The target is a Serratia protein containing a lysozyme inhibitor LprI-like N-terminal domain. Its binding site spans several helices and an adjoining loop.

Target sequence: MKIKMLAAALVFAATPAFVSAAPAATQDTEQNVLMKYQYSKTYMQCMDKDGGNTPGAAACIEAEFKLWDARLNKAYKESLKFKAAPKAWREAQRNWLKFKDSQCLALVAAPHGSGDALDSASCQLNMTIDRTLQLESNDWPVS

Starting binder, a 77-residue helical miniprotein: DADLDDDGGFESGEARFARNMLIVRVKKVYEKKVKKARKKGDKKKVKELVEAFESLKERLKKMSGAEAVEEVKDLLQ

Computed backbone of the complex, before any changes:
């Protein structure tokens, strides 16, 4: 008479461990600090002074967008120095601009959409910041 | 030299931003109109207003920033 071991019954089918919340929380903290340092001091002062109402906040966002749009254009020009890819980078930037506009306008889809003016403006600003940093951080071989 | 690194596609990033903001302001005007029509129970008017907004939005997306301002200036008074 052989006794079957039931100890393997504790080896449950691994729940797919998509429960990885801890690393996300750490990354969110670092991203929040990075986002804080990425906004200009002028923007932070503008929001403190004039950000208490929609027109004031919108003006602050627009002013910050102008600064980051200029920085984006510089980063894009630097990214074209990789001669093997200048046409591909130009096409990618054009598609990214269209994507940004479409995504930020989707926040105001139909009169019963969930987004508002400040959400759309913040979307434009934040996507421009993210793209600028992406282009500045890209480390392509120089030929 | 027309294809130099001008990746904005139209006048500038500032003009694109301004057009997006105009579309959002237009949406707010239509939301007010739709709310009023819904209070009256006028389902036909609600449908007409939603369709008018969607049509105007699509036209504004194709305009330059300056053209978009002129297109909606009377609406936004």
């Amino acid at each position: 008479m052989k006794i079957k071991m039931l100890a393997a019954a504790l080896v449950f089918a691994a729940t797919p461990a998509f429960v990885s919340a801890a690393p996300a929380a750490t990354q969110d903290t670092e991203q929040n600090v990075l986002m804080k340092y990425q906004y200009s001091k002028t923007y932070m002062q503008c929001m403190d002074k004039d950000g208490g109402n929609t027109p004031g906040a919108a003006a602050c966002i627009e002013a910050e967008f102008k600064l980051w749009d200029a920085r984006l254009n510089k980063a894009y020009k630097e990214s074209l120095k990789f001669k093997a890819a200048p046409k591909a980078w130009r096409e990618a930037q054009r598609n990214w601009l269209k994507f940004k506009d479409s995504q930020c306008l989707a926040l105001v889809a139909a009169p019963h959409g969930s987004g508002d003016a400040l959400d759309s403006a913040s979307c434009q600003l934040n996507m421009t910041i993210d793209r600028t940093l992406q282009l500045e951080s890209n480390d392509w071989p120089v030929s | 030299d027309a294809d130099l690194d001008d990746d904005g596609g139209f006048e500038s990033g500032e003009a694109r931003f301004a057009r997006n903001m105009l579309i959002v302001r237009v949406k707010k005007v239509y939301e007010k109109k739709v709310k009023k029509a819904r209070k009256k129970g006028d389902k036909k008017k609600v449908k007409e207003l939603v369709e008018a907004f969607e049509s105007l939005k699509e036209r504004l997306k194709k305009m330059s920033g300056a053209e978009a301002v002129e297109e909606v200036k009377d609406l936004l008074q």

All structures and binding outcomes here are computational estimates, and none has been measured.

## Mutant 1

Problem: Binder G13, in helix 1, grazes target F65 and D69. Would G13T be a gain or a loss for binding?

Solution: A predicted loss. No reliable pose emerges, perhaps because a branched side chain cannot fit so close to the target helix. The starting design remains the running best.

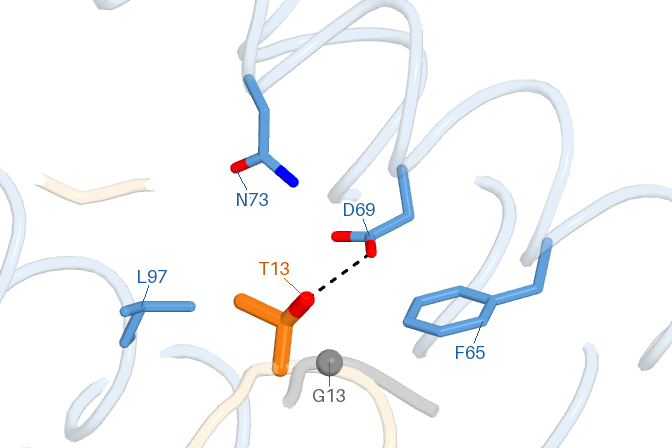
G13T beside target F65, D69, N73 and L97, with the old residue gray, the new orange and the target blue. These views use one predicted model apiece and draw its polar contacts as dashes; the discussion ignores those that don't recur across predictions.

## Mutant 2

Problem: Binder R38 (helix 1) and E51 (helix 2) lack steady target contacts. With R38E and E51A, would the complex be more or less stable?

Solution: More stable, as modelled, and both are kept. E38 hydrogen-bonds to target H112, while binder L4 gains packing against target Y76 and binder K27 bonds to the target's G115 backbone. Glutamate plausibly suits histidine better than arginine does, but neither replacement is tested alone.

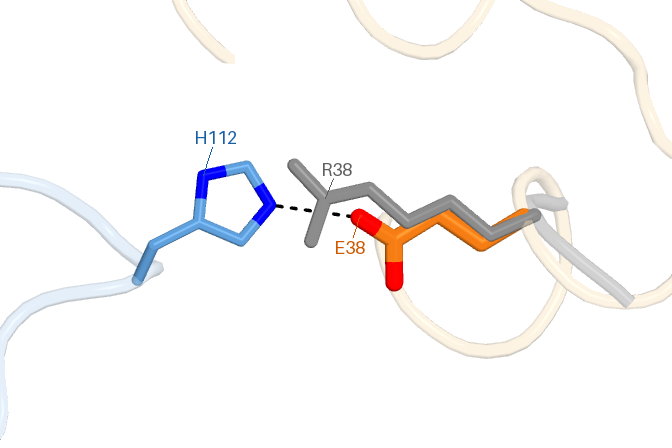
R38E beside target H112.

## Mutant 3

Problem: Binder K39, in helix 1, has no lasting partner on the target. What happens to binding in the K39A mutant?

Solution: It is predicted to stay put. Alanine finds no partner either, suggesting that this side chain matters little. K39 stays.

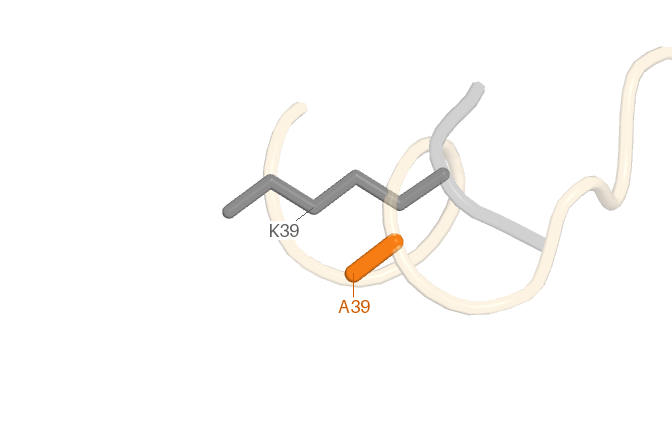
K39A, with no target residue close enough to draw.

## Mutant 4

Problem: Binder E11, in helix 1, makes no consistent target contact. How does E11Q compare with the running best?

Solution: It probably outperforms it, and is carried forward. Q11 stays off the target, but binder N20 gains hydrogen bonds to target D101 and Q124, despite some lost packing against target D101 and P111. Removing a negative charge may help helix 1 settle against an acidic surface.

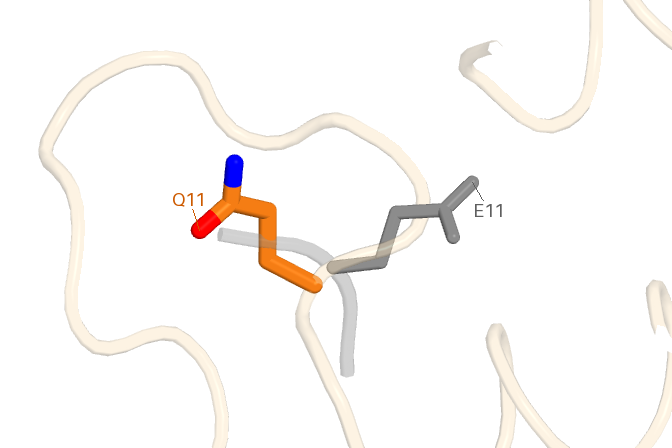
E11Q, with no target residue nearby.

## Mutant 5

Problem: Binder E54, in helix 2, brushes target V108, A109 and A110. With E54W, is binding tightened or loosened?

Solution: Loosened, by the look of the prediction, so E54 stays. Tryptophan only skims target A109. Among other shifts, binder N20 loses its bond to target D101, and binder V24 and F53 leave target V108. The large ring seems to disturb its neighbors while adding little.

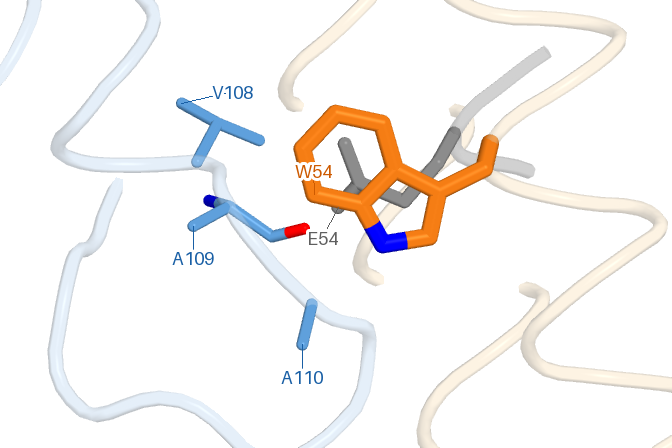
E54W beside target V108, A109 and A110.

## Mutant 6

Problem: Binder K36, in helix 1, does not steadily touch the target. Would K36A be a gain or a loss?

Solution: A computed loss, so K36 stays. Alanine makes no contact either, yet binder F53 loses target V108 and A109, and binder K57 loses its bond to the target's L105 backbone. Local contacts do not explain this distant effect.

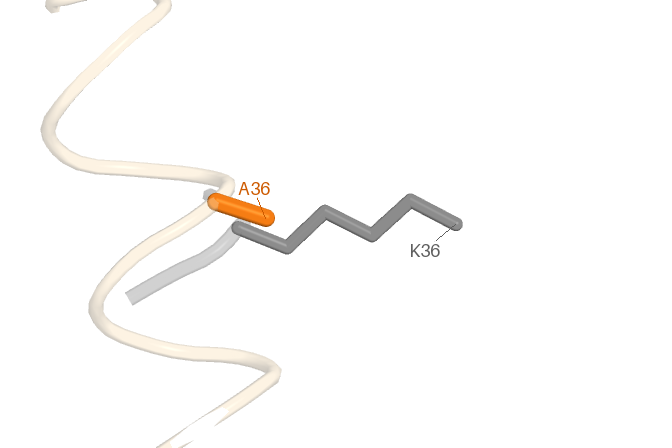
K36A, with no target residue in range.

## Mutant 7

Problem: Binder E54 lightly touches target V108 through A110. If E54D went in, would the complex be more or less stable?

Solution: Less stable, in the prediction, and it is dropped. The shorter aspartate loses contact, binder N20 loses its bond to target D101, and binder F53 slides toward target P111. Since tryptophan also fares worse, glutamate's length and flexibility may matter beyond its charge.

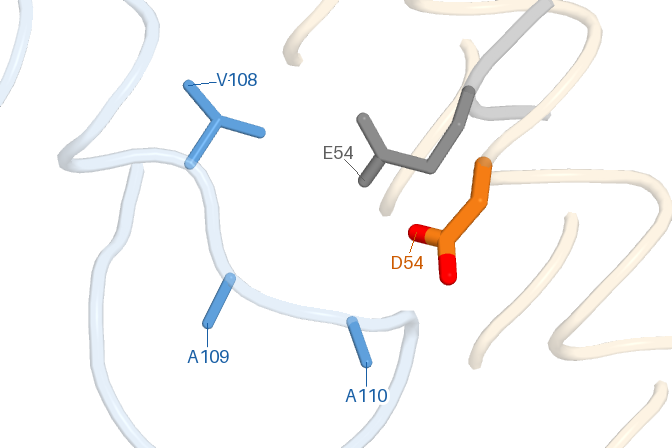
E54D beside target V108, A109 and A110.

## Mutant 8

Problem: Binder N20 (helix 1) hydrogen-bonds to target D101 and Q124 and rests against target L105. Binder V50 (helix 2) grazes target A110 and P111. What happens to binding with N20S and V50G?

Solution: It is expected to go down, and neither is kept. Serine retains only the bond to target Q124, and glycine loses contact. Serine may be too short to bridge both polar partners, though glycine could also destabilize helix 2.

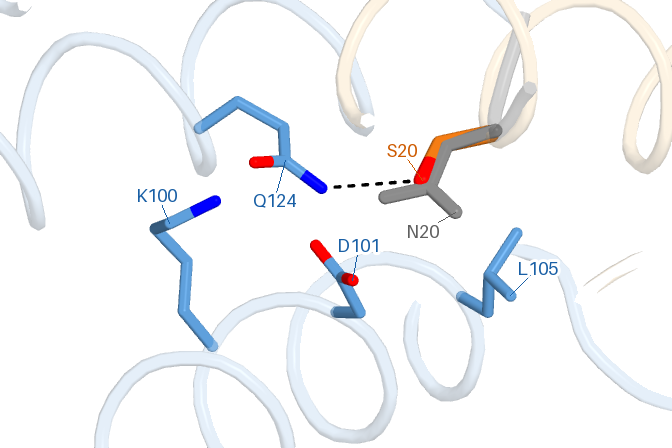
N20S beside target K100, D101, L105 and Q124.

## Mutant 9

Problem: Binder A2, in a loop, makes a backbone hydrogen bond with target N73. Binder K28 (helix 1) and G65 (helix 3) have no steady contacts. How do A2D, K28Y and G65Y together compare with the running best?

Solution: They probably outperform it, and all are kept. Y28 packs against target D116 and bonds to the target's A117 backbone, D2 grazes target R90, and Y65 stays clear. Y28, offering both a ring and a hydroxyl, is a plausible contributor, but its effect is not isolated.

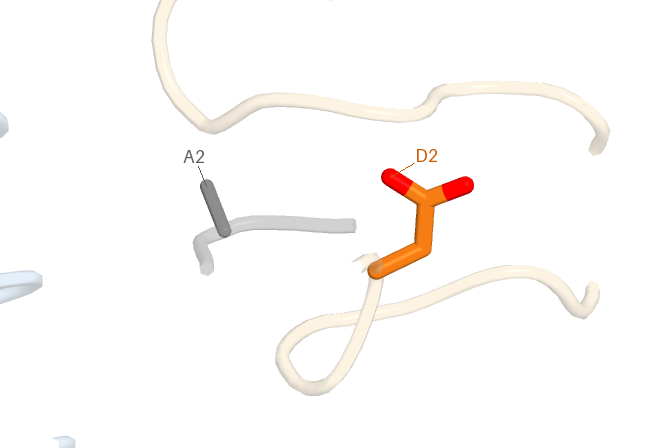
A2D, with the old binder laid onto the new pose and no target residue nearby.

## Mutant 10

Problem: Binder N20 still bridges target D101 and Q124. With N20V, is binding tightened or loosened?

Solution: Greatly loosened, as computed, with no dependable pose. Valine's side chain cannot hydrogen-bond, which suggests that asparagine's amide anchors helix 1. N20 stays.

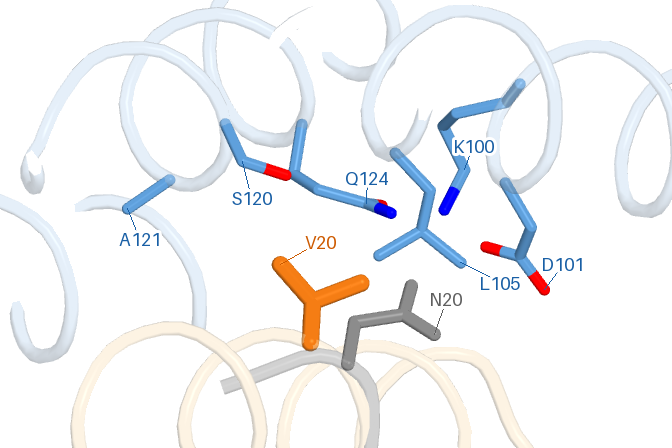
N20V among target D101, L105, S120, A121 and Q124.

## Mutant 11

Problem: Binder F53, in helix 2, lies against target V108, A109 and A110. Would F53I be a gain or a loss?

Solution: A predicted loss, so F53 stays. Isoleucine makes no steady contact, the binder shifts, and its N20 loses both hydrogen bonds. Reaching this target loop seems to take an aromatic ring.

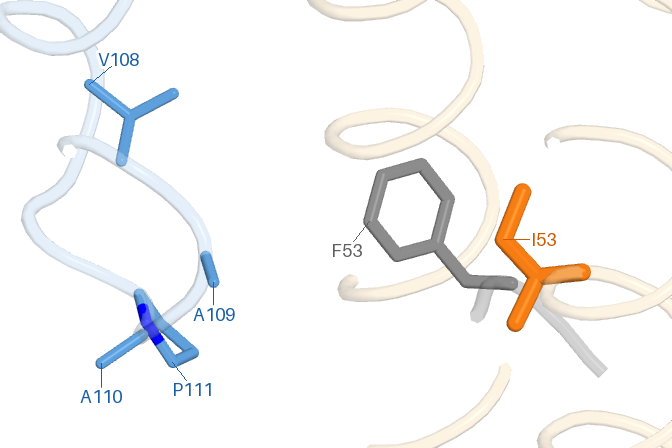
F53I beside target V108 through P111.

## Mutant 12

Problem: Binder D3, in the N-terminal loop, just reaches target R94. Would D3L make the complex more or less stable?

Solution: About equally stable, as modelled, and it is not kept. Leucine packs against target Y76 and K77, but pinning down a flexible end may cost as much as the packing returns.

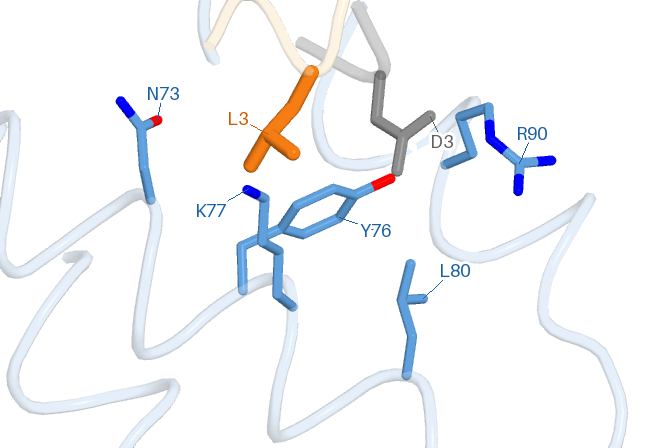
D3L beside target N73, Y76, K77, L80 and R90.

## Mutant 13

Problem: In helix 1, binder G13 skims target F65 and D69, and binder V34 rests on target P111. What happens to binding with G13R and V34S?

Solution: Predicted binding falls sharply, and both are dropped. Arginine forms a salt bridge with target D69 and packs against target N73 and L97, while serine only grazes target P111 and H112. Binder E14, R16 and F17 each lose packing. As with threonine, crowding at position 13 is plausible, though losing valine may contribute.

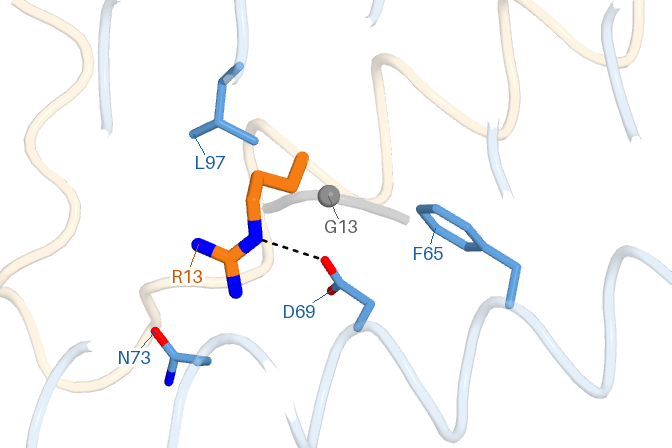
G13R beside target F65, D69, N73 and L97.

## Mutant 14

Problem: Binder K57, in helix 2, hydrogen-bonds to the backbone of target L105 and V108. How does K57M compare with the running best?

Solution: It probably does better, and is carried forward. Methionine packs against target V108 and A109, although binder F53 leaves V108. Binder K27 gains a bond to the target's G113 backbone. This nonpolar patch apparently prefers a flexible hydrophobic chain to a charge that must shed water.

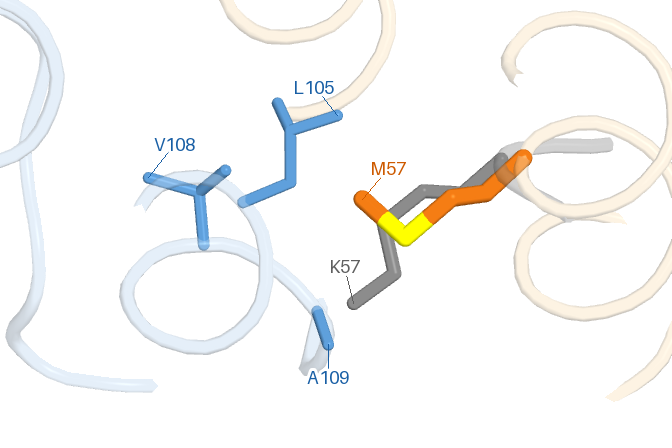
K57M beside target L105, V108 and A109.

## Mutant 15

Problem: Binder F53 now sits against target A109 and P111. With F53Y, is binding tightened or loosened?

Solution: Seemingly neither, in the prediction, so F53 stays. Tyrosine keeps that packing and bonds to the target's V108 backbone, while binder V34 loses target P111. The shared ring appears to be what counts.

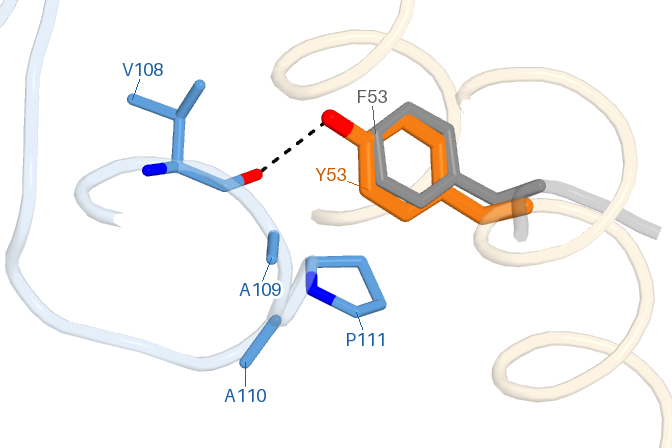
F53Y beside target V108 through P111.

## Mutant 16

Problem: Binder K61, in helix 2, leans on target L105. Would K61M be a gain or a loss?

Solution: Neither one, as computed, so K61 stays. Methionine touches target S102 as well as L105, but binder M57 loses target V108 and binder V34 loses target P111. These changes may cancel.

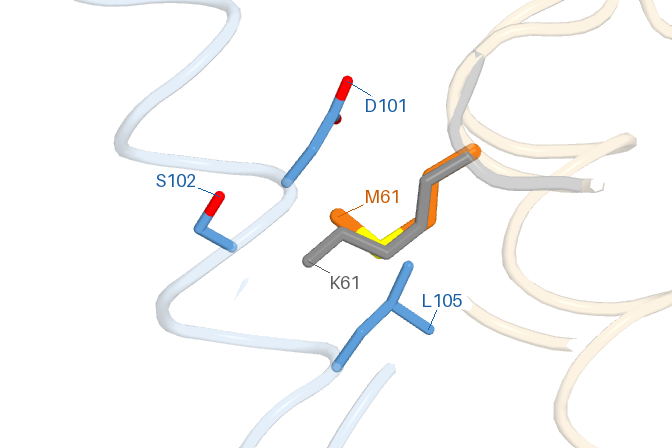
K61M beside target D101, S102 and L105.

## Mutant 17

Problem: Binder D1, in the loop, has no steady contact. Binder N20 bridges target D101 and Q124, and binder F53 covers target A109 and P111. Would D1Q, N20S and F53L make the complex more or less stable?

Solution: Far less stable, as modelled, and none is kept. Q1 and L53 lack steady contacts, S20 bonds only to target Q124, and binder K27 loses its hold on the target loop. Weakening two anchors at once likely explains the drop, though their shares cannot be separated.

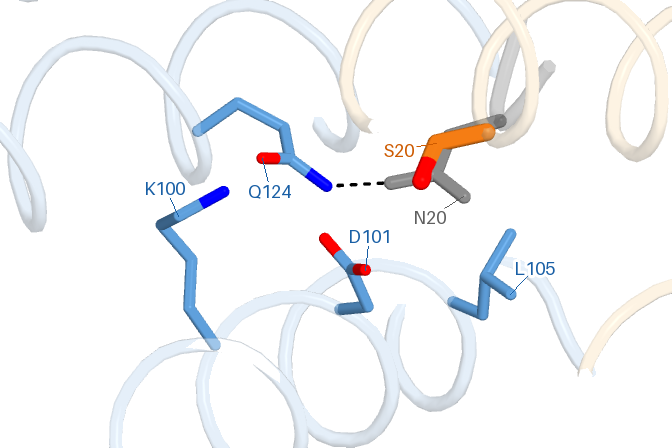
N20S beside target K100, D101, L105 and Q124.

## Mutant 18

Problem: Binder D3 still grazes target R94. What happens to binding with D3L now that the binder carries M57?

Solution: It is expected to stay put, and D3 remains. Leucine meets target Y76 and Q93, while binder L4 moves from target Y76 to L97, so the leucines may simply trade roles.

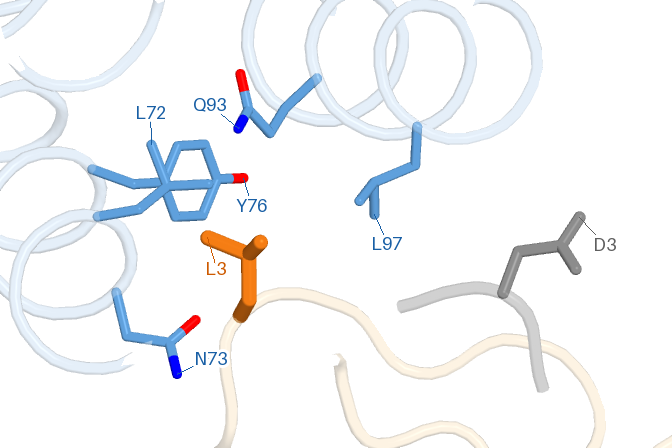
D3L near target Y76, Q93 and L97, with the old binder laid onto the new pose.

## Mutant 19

Problem: Binder G8, in the loop, has no steady partner, and binder K61 rests on target L105. How do G8D and K61M compare with the running best?

Solution: They probably match it, and neither is kept. D8 stays off the target. M61 again adds target S102 while binder M57 loses target V108, apparently an even exchange.

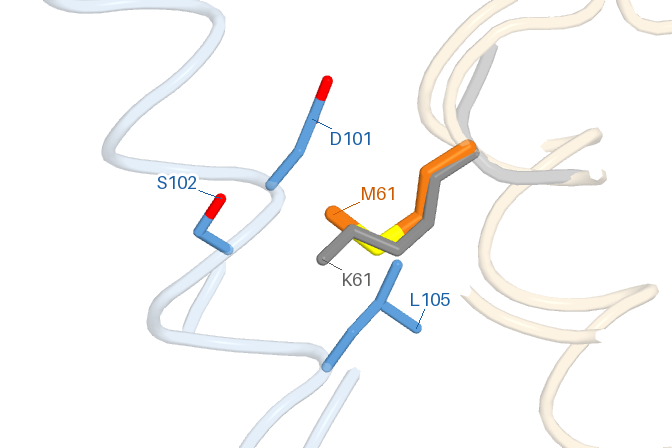
K61M beside target D101, S102 and L105.

## What the target favors

The overall best is mutant 14, predicted to bind far better than the start. It carries A2D, E11Q, K28Y, R38E, E51A, K57M and G65Y.

Final sequence: DDDLDDDGGFQSGEARFARNMLIVRVKYVYEKKVKKAEKKGDKKKVKELVAAFESLMERLKKMSYAEAVEEVKDLLQ

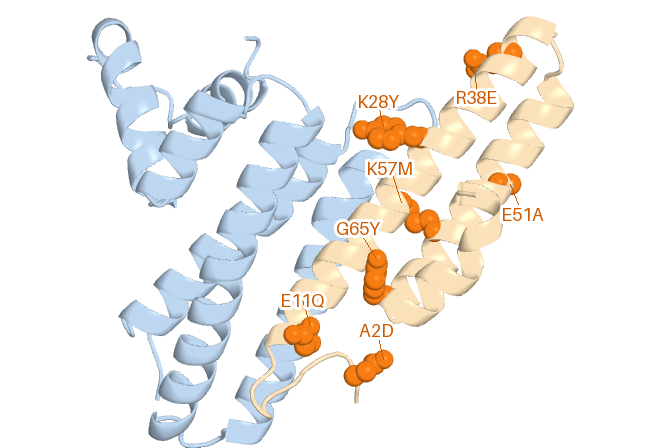
The final complex, with the target pale blue, the binder pale orange and side chains that differ from the start as orange spheres.

The predictions favor a helix 1 that combines polar anchors with nonpolar packing. Binder N20 bridges target D101 and Q124, and binder R16 and R19 form salt bridges with that same aspartate. Around them, binder F17, M21, I23 and V24 cover target F65, L105, V108, A117 and A121.

Around the target loop, they favor an aromatic ring at binder position 53 and methionine at 57. Binder K27 and Y28 hydrogen-bond to the target backbone, and neutral glutamine at binder position 11 seems to help indirectly.

They disfavor larger residues at binder G13, loss of the N20 amide, aliphatic replacements for F53, resizing E54 and trimming K36. Extra hydrophobic contacts at binder positions 3 and 61 bring no predicted benefit.